# Side-chain replacements in a nanobody against a LytR/AlgR family regulator

The target is a LytR/AlgR family response regulator transcription factor from *Perlabentimonas gracilis*.

Target sequence: MTLYNRKLQVPFRGKSRLLPLDEILYACWKDGKTIIHAKEIDGLWLAKPLKEVEETLVPLGFARVNHSTLVNLNHVTKLQGHPERYVLVSGTHRIDVSQRKYPHIRQLLTQR

Starting nanobody, numbered sequentially along the chain: QVQLVESGGGLVQAGGSLRLACIASGRTFSIDFMAWFRQAPGKEREFVAAISWSGSTTYYGESVKGRFTISRDNAKNTVYLQMNRLKPEDTAVYFCAAVDAEGGVLGEPESYDFWGQGTQVTVSS

Structure prediction before any mutation:
Amino acid sequence: MTLYNRKLQVPFRGKSRLLPLDEILYACWKDGKTIIHAKEIDGLWLAKPLKEVEETLVPLGFARVNHSTLVNLNHVTKLQGHPERYVLVSGTHRIDVSQRKYPHIRQLLTQR
Amino acid sequence: QVQLVESGGGLVQAGGSLRLACIASGRTFSIDFMAWFRQAPGKEREFVAAISWSGSTTYYGESVKGRFTISRDNAKNTVYLQMNRLKPEDTAVYFCAAVDAEGGVLGEPESYDFWGQGTQVTVSS
Repeated sequence: MTLYNRKLQVPFRGKSRLLPLDEILYACWKDGKTIIHAKEIDGLWLAKPLKEVEETLVPLGFARVNHSTLVNLNHVTKLQGHPERYVLVSGTHRIDVSQRKYPHIRQLLTQR
Repeated sequence: QVQLVESGGGLVQAGGSLRLACIASGRTFSIDFMAWFRQAPGKEREFVAAISWSGSTTYYGESVKGRFTISRDNAKNTVYLQMNRLKPEDTAVYFCAAVDAEGGVLGEPESYDFWGQGTQVTVSS
């Protein structure tokens, strides 16, 4: 998995596909696969660990918010800390933020 | 090396329900996802729903969310599509599909390696 000209190169049926970084909303680990949720593509899956995807994307404005979910911070529209900790992504996707991750996520979202 | 056979199609009145089944045989251990697509006359194949082989992950097309439920039976290598509150716009041939690749897009027919022959669903007004 590599970056080219602000696009993520992802494997697709023995070939590769270029996915613009701004299209990516969040990624999660489920059923032994990384599932990428994007604006124009629903249900893109990769047989790769979420940690590998995280290592590629965190320098580019993504953050791990819990044990299973990596979020594109550029698409976060709300951060809630009490009574439950979560972010809203693109105004509609509620994703829990773990207690351990919350201070860091708050710092990233409130910095200028 | 994977064969898919659909059943359960037919004629039903608007507002009614049908349950489709897709039985997989052959090398089913390697399947990552199974899905339903549908095709109305003169239209392109449309994504309906997908389920991971483990059953823990499901996806739905926007036009069927809240009305259709995809599920599976571990013992029978069978995936079901429960279709409720059917509308005339749901009239189509419904195809079962499966894939065993390292990656893909669930809503794109090109991501799927194996296809059934389809079953006709007709919803009358």

All structures and shifts in binding described here come from computation, not from experiment.

## Ser54Asn/Leu106Asn

What happens with asparagine at both 54 in the binder's CDR2 loop and 106 in CDR3? Predicted binding is reduced, so the starting design remains the reference, the best design so far.

In the reference, Ser54 hydrogen-bonds to target Asp31, while Leu106 pairs its backbone with target Gly43 and rests against that residue and Trp45. The candidate has no reliable modelled position. A polar amide may be a poor substitute for leucine beside an indole ring, though either replacement could be responsible.

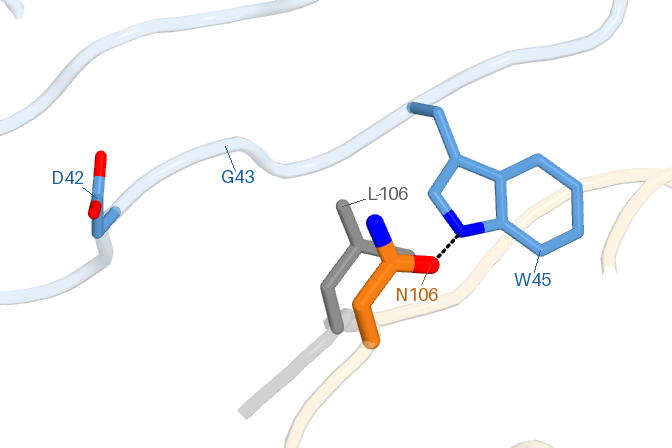
Leu106Asn near target Asp42, Gly43 and Trp45, with the old side chain gray, the new one orange and target residues blue. Only one of the repeated predictions is pictured each time, with dashes for its possible hydrogen bonds; only those that persist from model to model count as bonds in the text.

## Asp32Trp/Gly103Tyr

How does the binder respond to aromatic side chains at 32 in CDR1 and 103 in CDR3? It is predicted to bind worse, and the reference stays.

Asp32 forms a salt bridge with target Lys33, which tryptophan cannot do. Gly103 only grazes target Phe12, Arg13 and Trp45, and the space there may be too small for tyrosine. Both explanations are inferences, since the new contacts are uncertain.

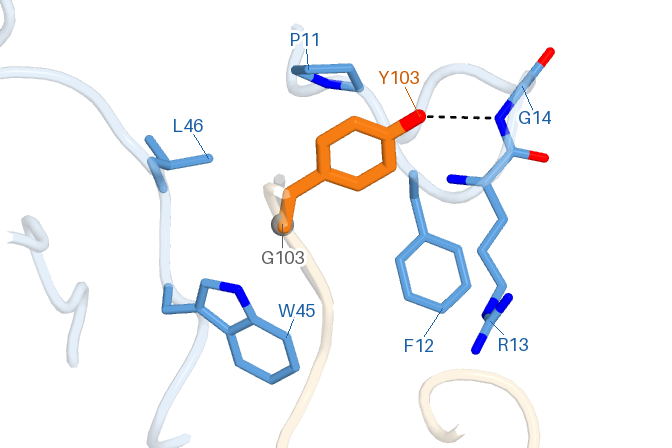
Gly103Tyr with target Pro11, Phe12, Arg13, Trp45 and Leu46.

## Glu102Pro/Glu108Ala

What follows from exchanging two CDR3 glutamates for proline and alanine? Predicted binding falls, and neither replacement is kept.

Glu102 makes a main-chain hydrogen bond with the backbone of target Ala47, and Glu108 forms a salt bridge with target Arg17. The candidate cannot be placed with confidence. Proline restricts the backbone and lacks an amide hydrogen, while alanine has no charge, so either contact could suffer.

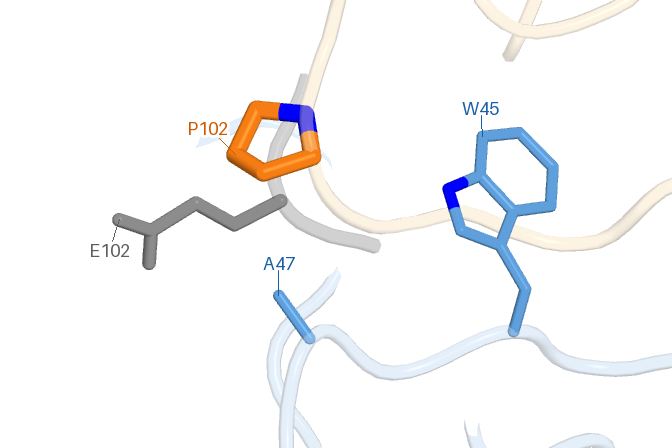
Glu102Pro beside target Trp45 and Ala47.

## Tyr59Gly/Val105Arg

How does glycine at 59 in CDR2 fare with arginine at 105 in CDR3? This candidate is predicted to bind worse and is set aside.

Tyr59 lies against target Gly43, and Val105 against target Ile41 and Leu44. No dependable new arrangement emerges. Plausibly, glycine gives up the ring's packing, and a long, charged arginine is ill suited to valine's hydrophobic patch.

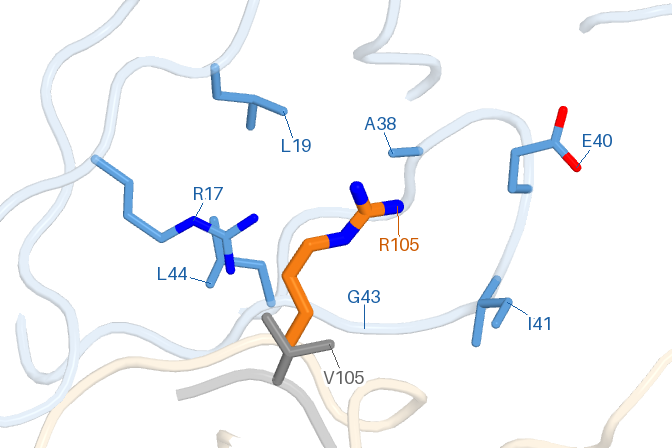
Val105Arg among target residues including Arg17, Leu19, Ile41 and Leu44.

## Phe29Ser/Val99Ile

What if Phe29 in CDR1 shrinks to serine while Val99 in CDR3 grows to isoleucine? Predicted binding is essentially unchanged, and the reference is retained.

Position 29 has no lasting contact with the target as either residue. Ile99 leans on target Trp45 as valine does, and binder Asp32 now reaches that ring too. The site appears to tolerate an extra carbon without clearly rewarding it.

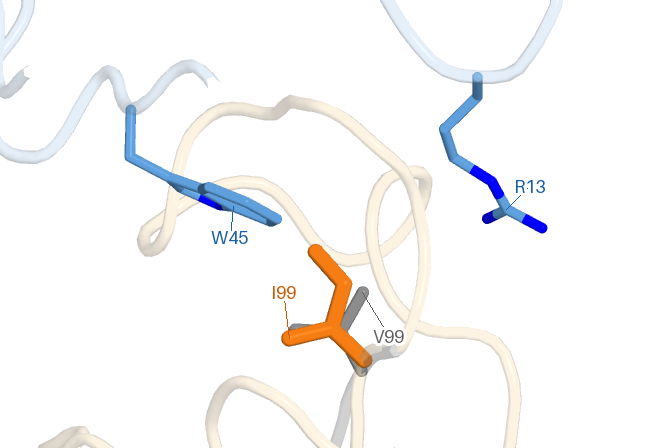
Val99Ile with target Arg13 and Trp45.

## Asp32Asn/Gly104Val

What is the effect of a neutral amide at 32 in CDR1 and valine at 104 in CDR3? The pair reduces predicted binding and is dropped.

Asparagine lacks the charge that pairs Asp32 with target Lys33. Gly104 hydrogen-bonds backbone to backbone with target Trp45, a close approach that a branched side chain might obstruct. The modelled complex is too uncertain to tell these possibilities apart.

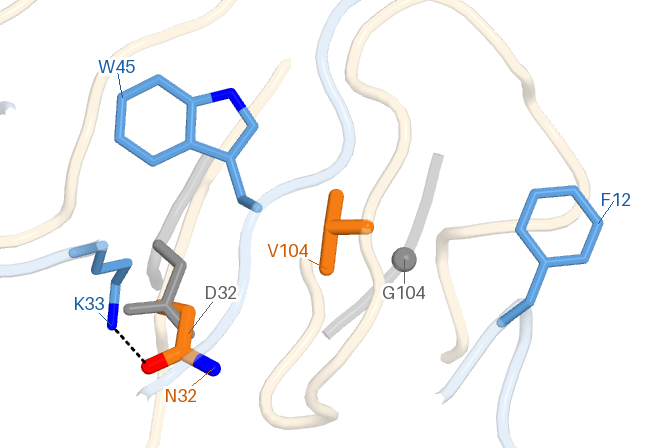
Gly104Val and Asp32Asn with target Phe12, Lys33 and Trp45.

## Ser52Asp/Glu108Ser

Does adding an acid at 52 in CDR2 while removing one at 108 in CDR3 matter? The candidate is predicted to bind worse, leaving the reference in place.

Ser52 hydrogen-bonds to target Asp31, which would probably repel an aspartate. Serine at 108 cannot maintain the salt bridge to target Arg17. The candidate's own contacts are unresolved, but both pairs that remove Glu108 have now fared poorly.

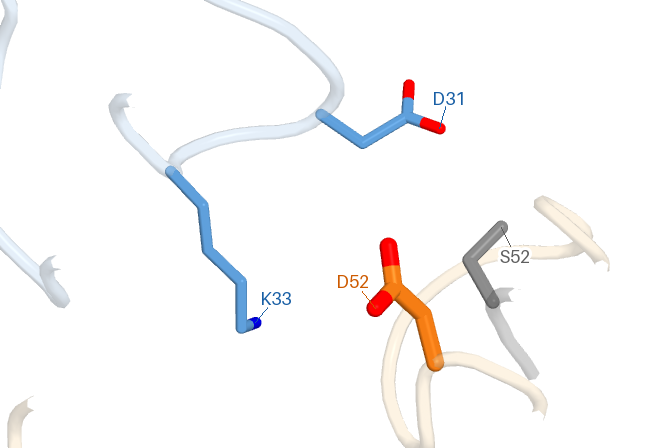
Ser52Asp near target Asp31 and Lys33.

## Ser54Asp/Glu110Ala

What about aspartate at 54 in CDR2 with alanine at 110 in CDR3? Predicted binding is reduced, and the pair is discarded.

Glu110 hydrogen-bonds to target Arg13 through its backbone, which alanine could in principle still do. Suspicion therefore leans toward Asp54, which puts a negative charge where serine bonds to target Asp31. Without a trustworthy structure, this remains a guess.

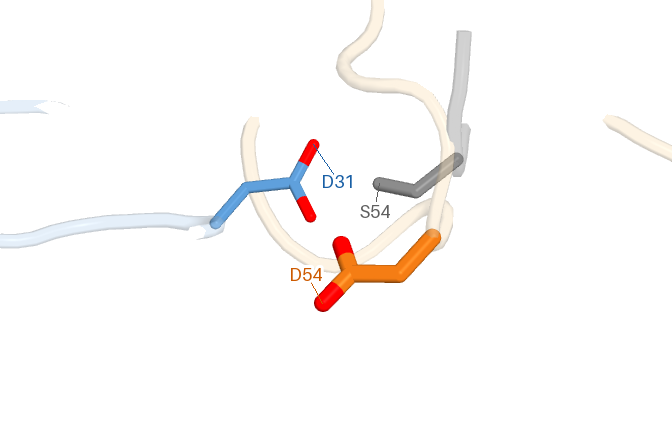
Ser54Asp beside target Asp31.

## Gly107Ile/Ser111Thr

How do two branched residues in CDR3, isoleucine at 107 and threonine at 111, compare with the originals? Predicted binding stays about level, so the starting design is still the reference.

Gly107 has no consistent partner, whereas Ile107 brushes target Asp42. Thr111 only skims target Phe12 and Arg13, losing the backbone hydrogen bond from Ser111 to Arg13. Binder Val105 also stops packing against target Leu44. These losses do not explain the even outcome.

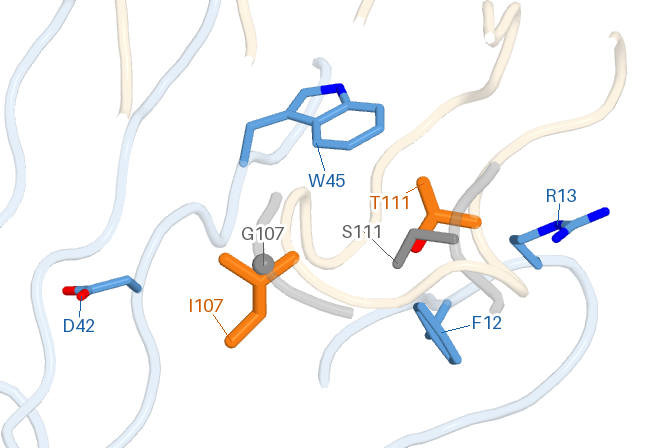
Ser111Thr and Gly107Ile with target Phe12, Arg13, Asp42 and Trp45.

## Ser54Lys/Leu106Ile

What comes of lysine at 54 in CDR2 and isoleucine at 106 in CDR3? Predicted binding is improved, and this candidate becomes the reference.

Ile106 preserves leucine's backbone bond to target Gly43 and its packing against Gly43 and Trp45. Lys54 finds no stable partner, and the hydrogen bonds from binder positions 54 and 56 to target Asp31 both disappear. The contacts alone thus do not account for the gain. A positive charge in the vicinity of Asp31 may help, or isoleucine's branching may steady the loop, but neither replacement is tested alone.

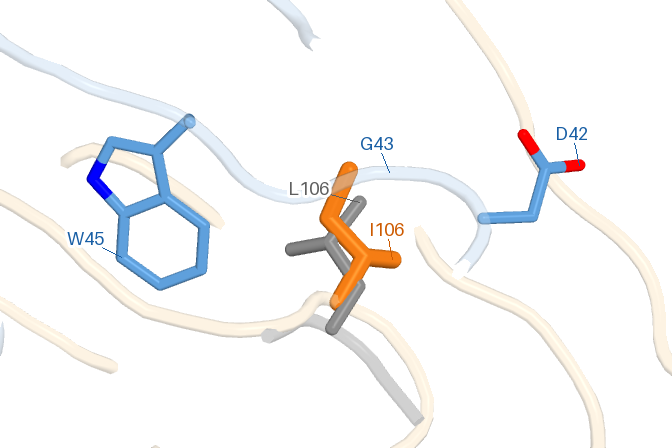
Leu106Ile with target Asp42, Gly43 and Trp45.

## Ser56Arg/Gly103Trp

How does the new reference respond to arginine at 56 in CDR2 and tryptophan at 103 in CDR3? The candidate is predicted to bind far worse and is not carried forward.

Both original residues touch the target lightly, Ser56 at Asp31 and Gly103 at Phe12, Arg13 and Trp45. As with tyrosine at 103, no convincing complex results. A large ring may crowd this site, although Arg56 could also contribute.

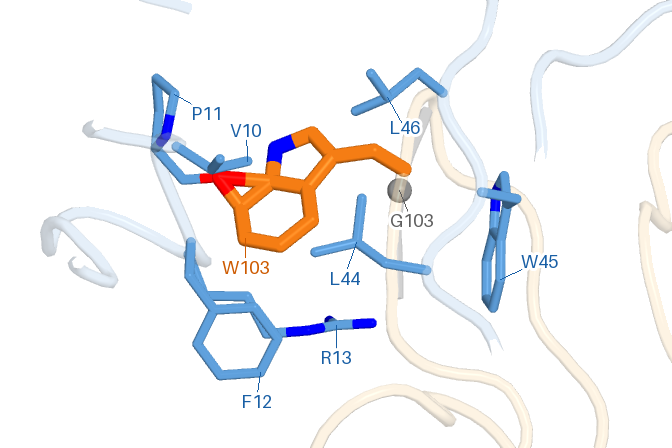
Gly103Trp amid target Pro11, Phe12, Arg13, Trp45 and Leu46.

## Phe33Ile/Gly55Tyr

What if CDR1 trades its ring at 33 for isoleucine while CDR2 gains a tyrosine at 55? Predicted binding drops sharply, and the reference stands.

Binder Phe33 sits against target Lys33 and Trp45, while Gly55 just reaches target Asp31. The candidate's placement is unclear. Isoleucine may fail to reproduce the broad aromatic face, or tyrosine may strain a turn that relies on glycine's flexibility.

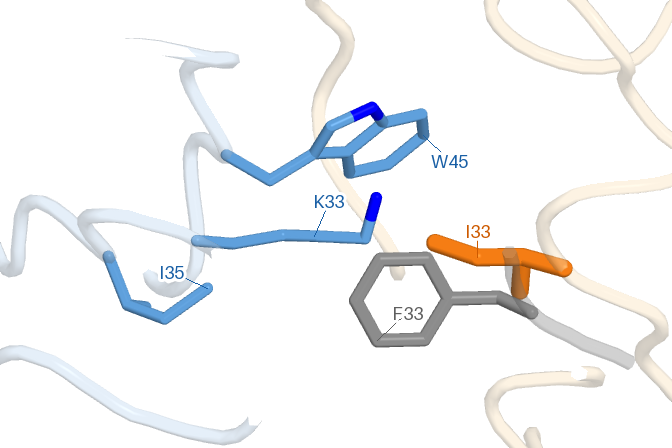
Phe33Ile with target Lys33, Ile35 and Trp45.

## Asp32Gln/Gly103Asp

Where do glutamine at 32 in CDR1 and aspartate at 103 in CDR3 lead? The candidate is predicted to bind better, and both replacements join Lys54 and Ile106 in the reference.

Gln32 stays against target Lys33, with a hydrogen bond in place of the salt bridge. Where glycine made only glancing contact, Asp103 nestles against target Pro11, Phe12 and Leu46 and hydrogen-bonds to the backbone of Arg13. Binder Ala101 also gains packing against that arginine. A short carboxylate seems suited to filling this space while accepting a bond from a backbone amide, though Gln32 may share the credit.

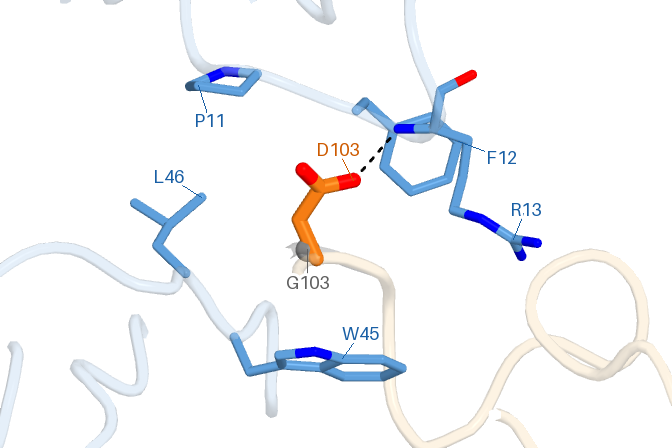
Gly103Asp with target Pro11, Phe12, Arg13, Trp45 and Leu46.

## Phe33Leu/Ala101Asp

What do leucine at 33 in CDR1 and aspartate at 101 in CDR3 do together? They greatly reduce predicted binding, and neither is adopted.

Leucine removes the ring that meets target Lys33 and Trp45. Ala101 touches target Arg13 and bonds through its backbone to target Trp45. Aspartate might attract the arginine, but it could equally disturb that close fit. No reliable structure settles the matter.

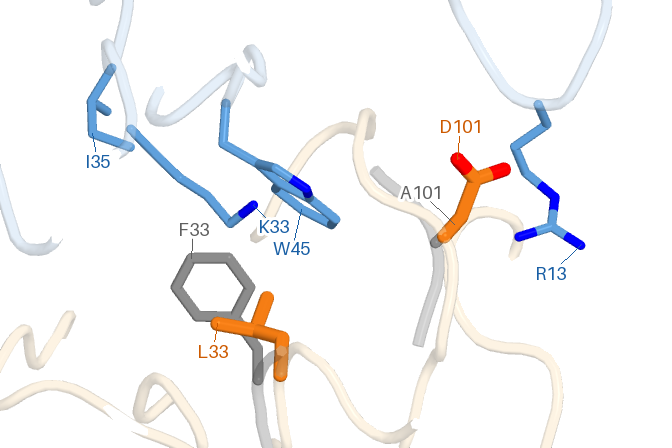
Phe33Leu and Ala101Asp with target Arg13, Lys33, Ile35 and Trp45.

## Phe33Leu/Asp103Asn

How does the same leucine fare alongside asparagine at 103 in CDR3? This candidate is predicted to bind much worse, so the reference holds.

Leu33 still meets target Trp45 but loses target Lys33. Asn103 retains only target Leu46, giving up Pro11, Phe12 and the hydrogen bond to the Arg13 backbone. Binder Ala101 loses its packing on Arg13 as well. Since asparagine is about the size of aspartate, the carboxylate itself may matter. However, every candidate lacking Phe33 falls steeply, so leucine could explain much of the loss.

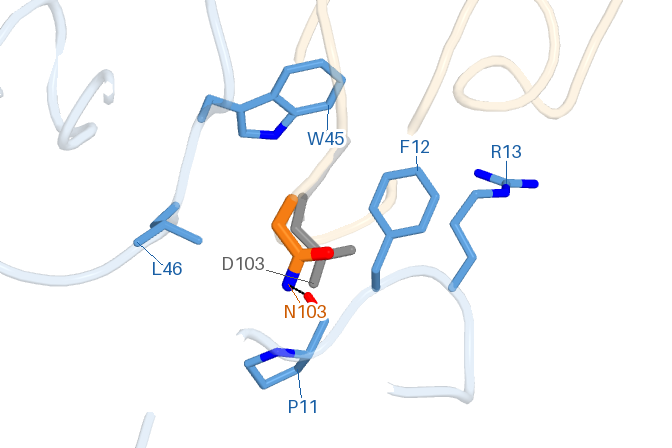
Asp103Asn with target Pro11, Phe12, Arg13, Trp45 and Leu46.

## Gln32Asn/Asp103Gly

What happens when the CDR1 amide at 32 is shortened and 103 in CDR3 returns to glycine? Predicted binding is reduced, and the reference keeps Gln32 and Asp103.

Asn32 lies against target Lys33 and Trp45 but lacks glutamine's hydrogen bond. Gly103 goes back to faint contact with target Phe12, Arg13 and Trp45, and binder Ala101 again loses its packing on Arg13. This supports a role for Asp103 in seating the loop, without separating it from the effect at 32.

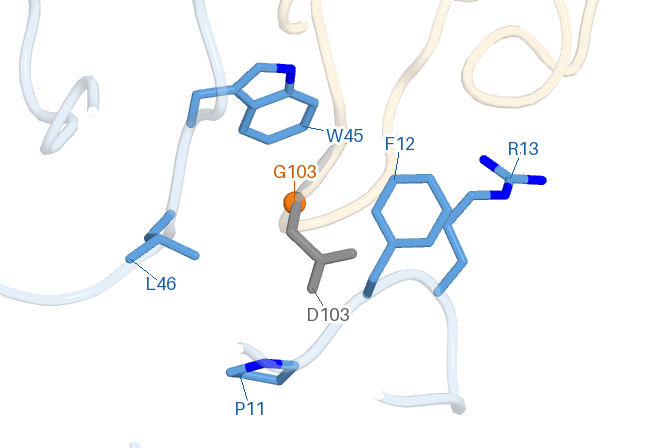
Asp103Gly with target Pro11, Phe12, Arg13, Trp45 and Leu46.

## Asp32Gln/Ser54Lys/Gly103Asp/Leu106Ile

The best design overall carries these four replacements. It is predicted to bind far better than the starting nanobody, and its interface is modelled with moderate confidence.

Final sequence: QVQLVESGGGLVQAGGSLRLACIASGRTFSIQFMAWFRQAPGKEREFVAAISWKGSTTYYGESVKGRFTISRDNAKNTVYLQMNRLKPEDTAVYFCAAVDAEDGVIGEPESYDFWGQGTQVTVSS

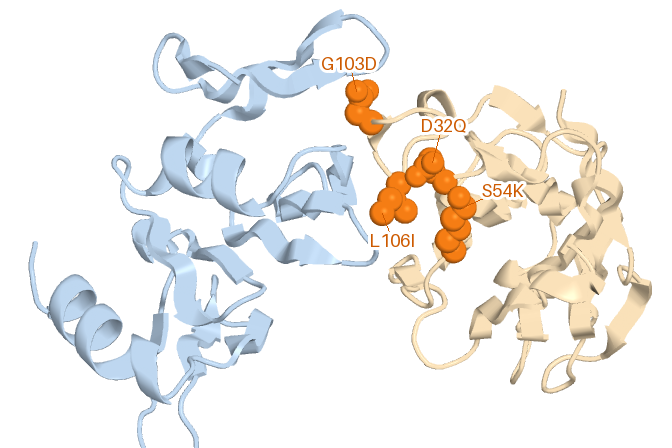
The whole final complex, with the target pale blue, the binder pale orange and the side chains that differ from the start as orange spheres.

## What this target wants from a binder

The predictions favor a CDR3 whose backbone runs along target Gly43 to Ala47, hydrogen-bonding through binder Ala101, Glu102, Gly104 and Ile106. Hydrophobic side chains flank it: binder Phe33, Val99 and Ile106 gather around target Trp45, and Val105 meets target Phe12, Ile41 and Leu44. At 103, a short acidic side chain is favored, reaching the backbone of target Arg13.

Polar contacts complete the modelled interface. Gln32 bonds to target Lys33, the small hydroxyl residues Ser52 and Thr57 bond to target Asp31, and the acids Glu108 and Asp113 pair with target Arg17 and Arg13, respectively. Lysine at 54 belongs to a favored pair despite having no steady contact.

Because replacements come in pairs, individual warnings are tentative. The predictions argue most consistently against an aliphatic residue at 33, a large ring at 103 and loss of the acid at 108. They also disfavor candidates with acids at 52, 54 or 101, asparagine at 32, proline at 102, valine at 104, or a charged or polar residue in place of the hydrophobic ones at 105 and 106.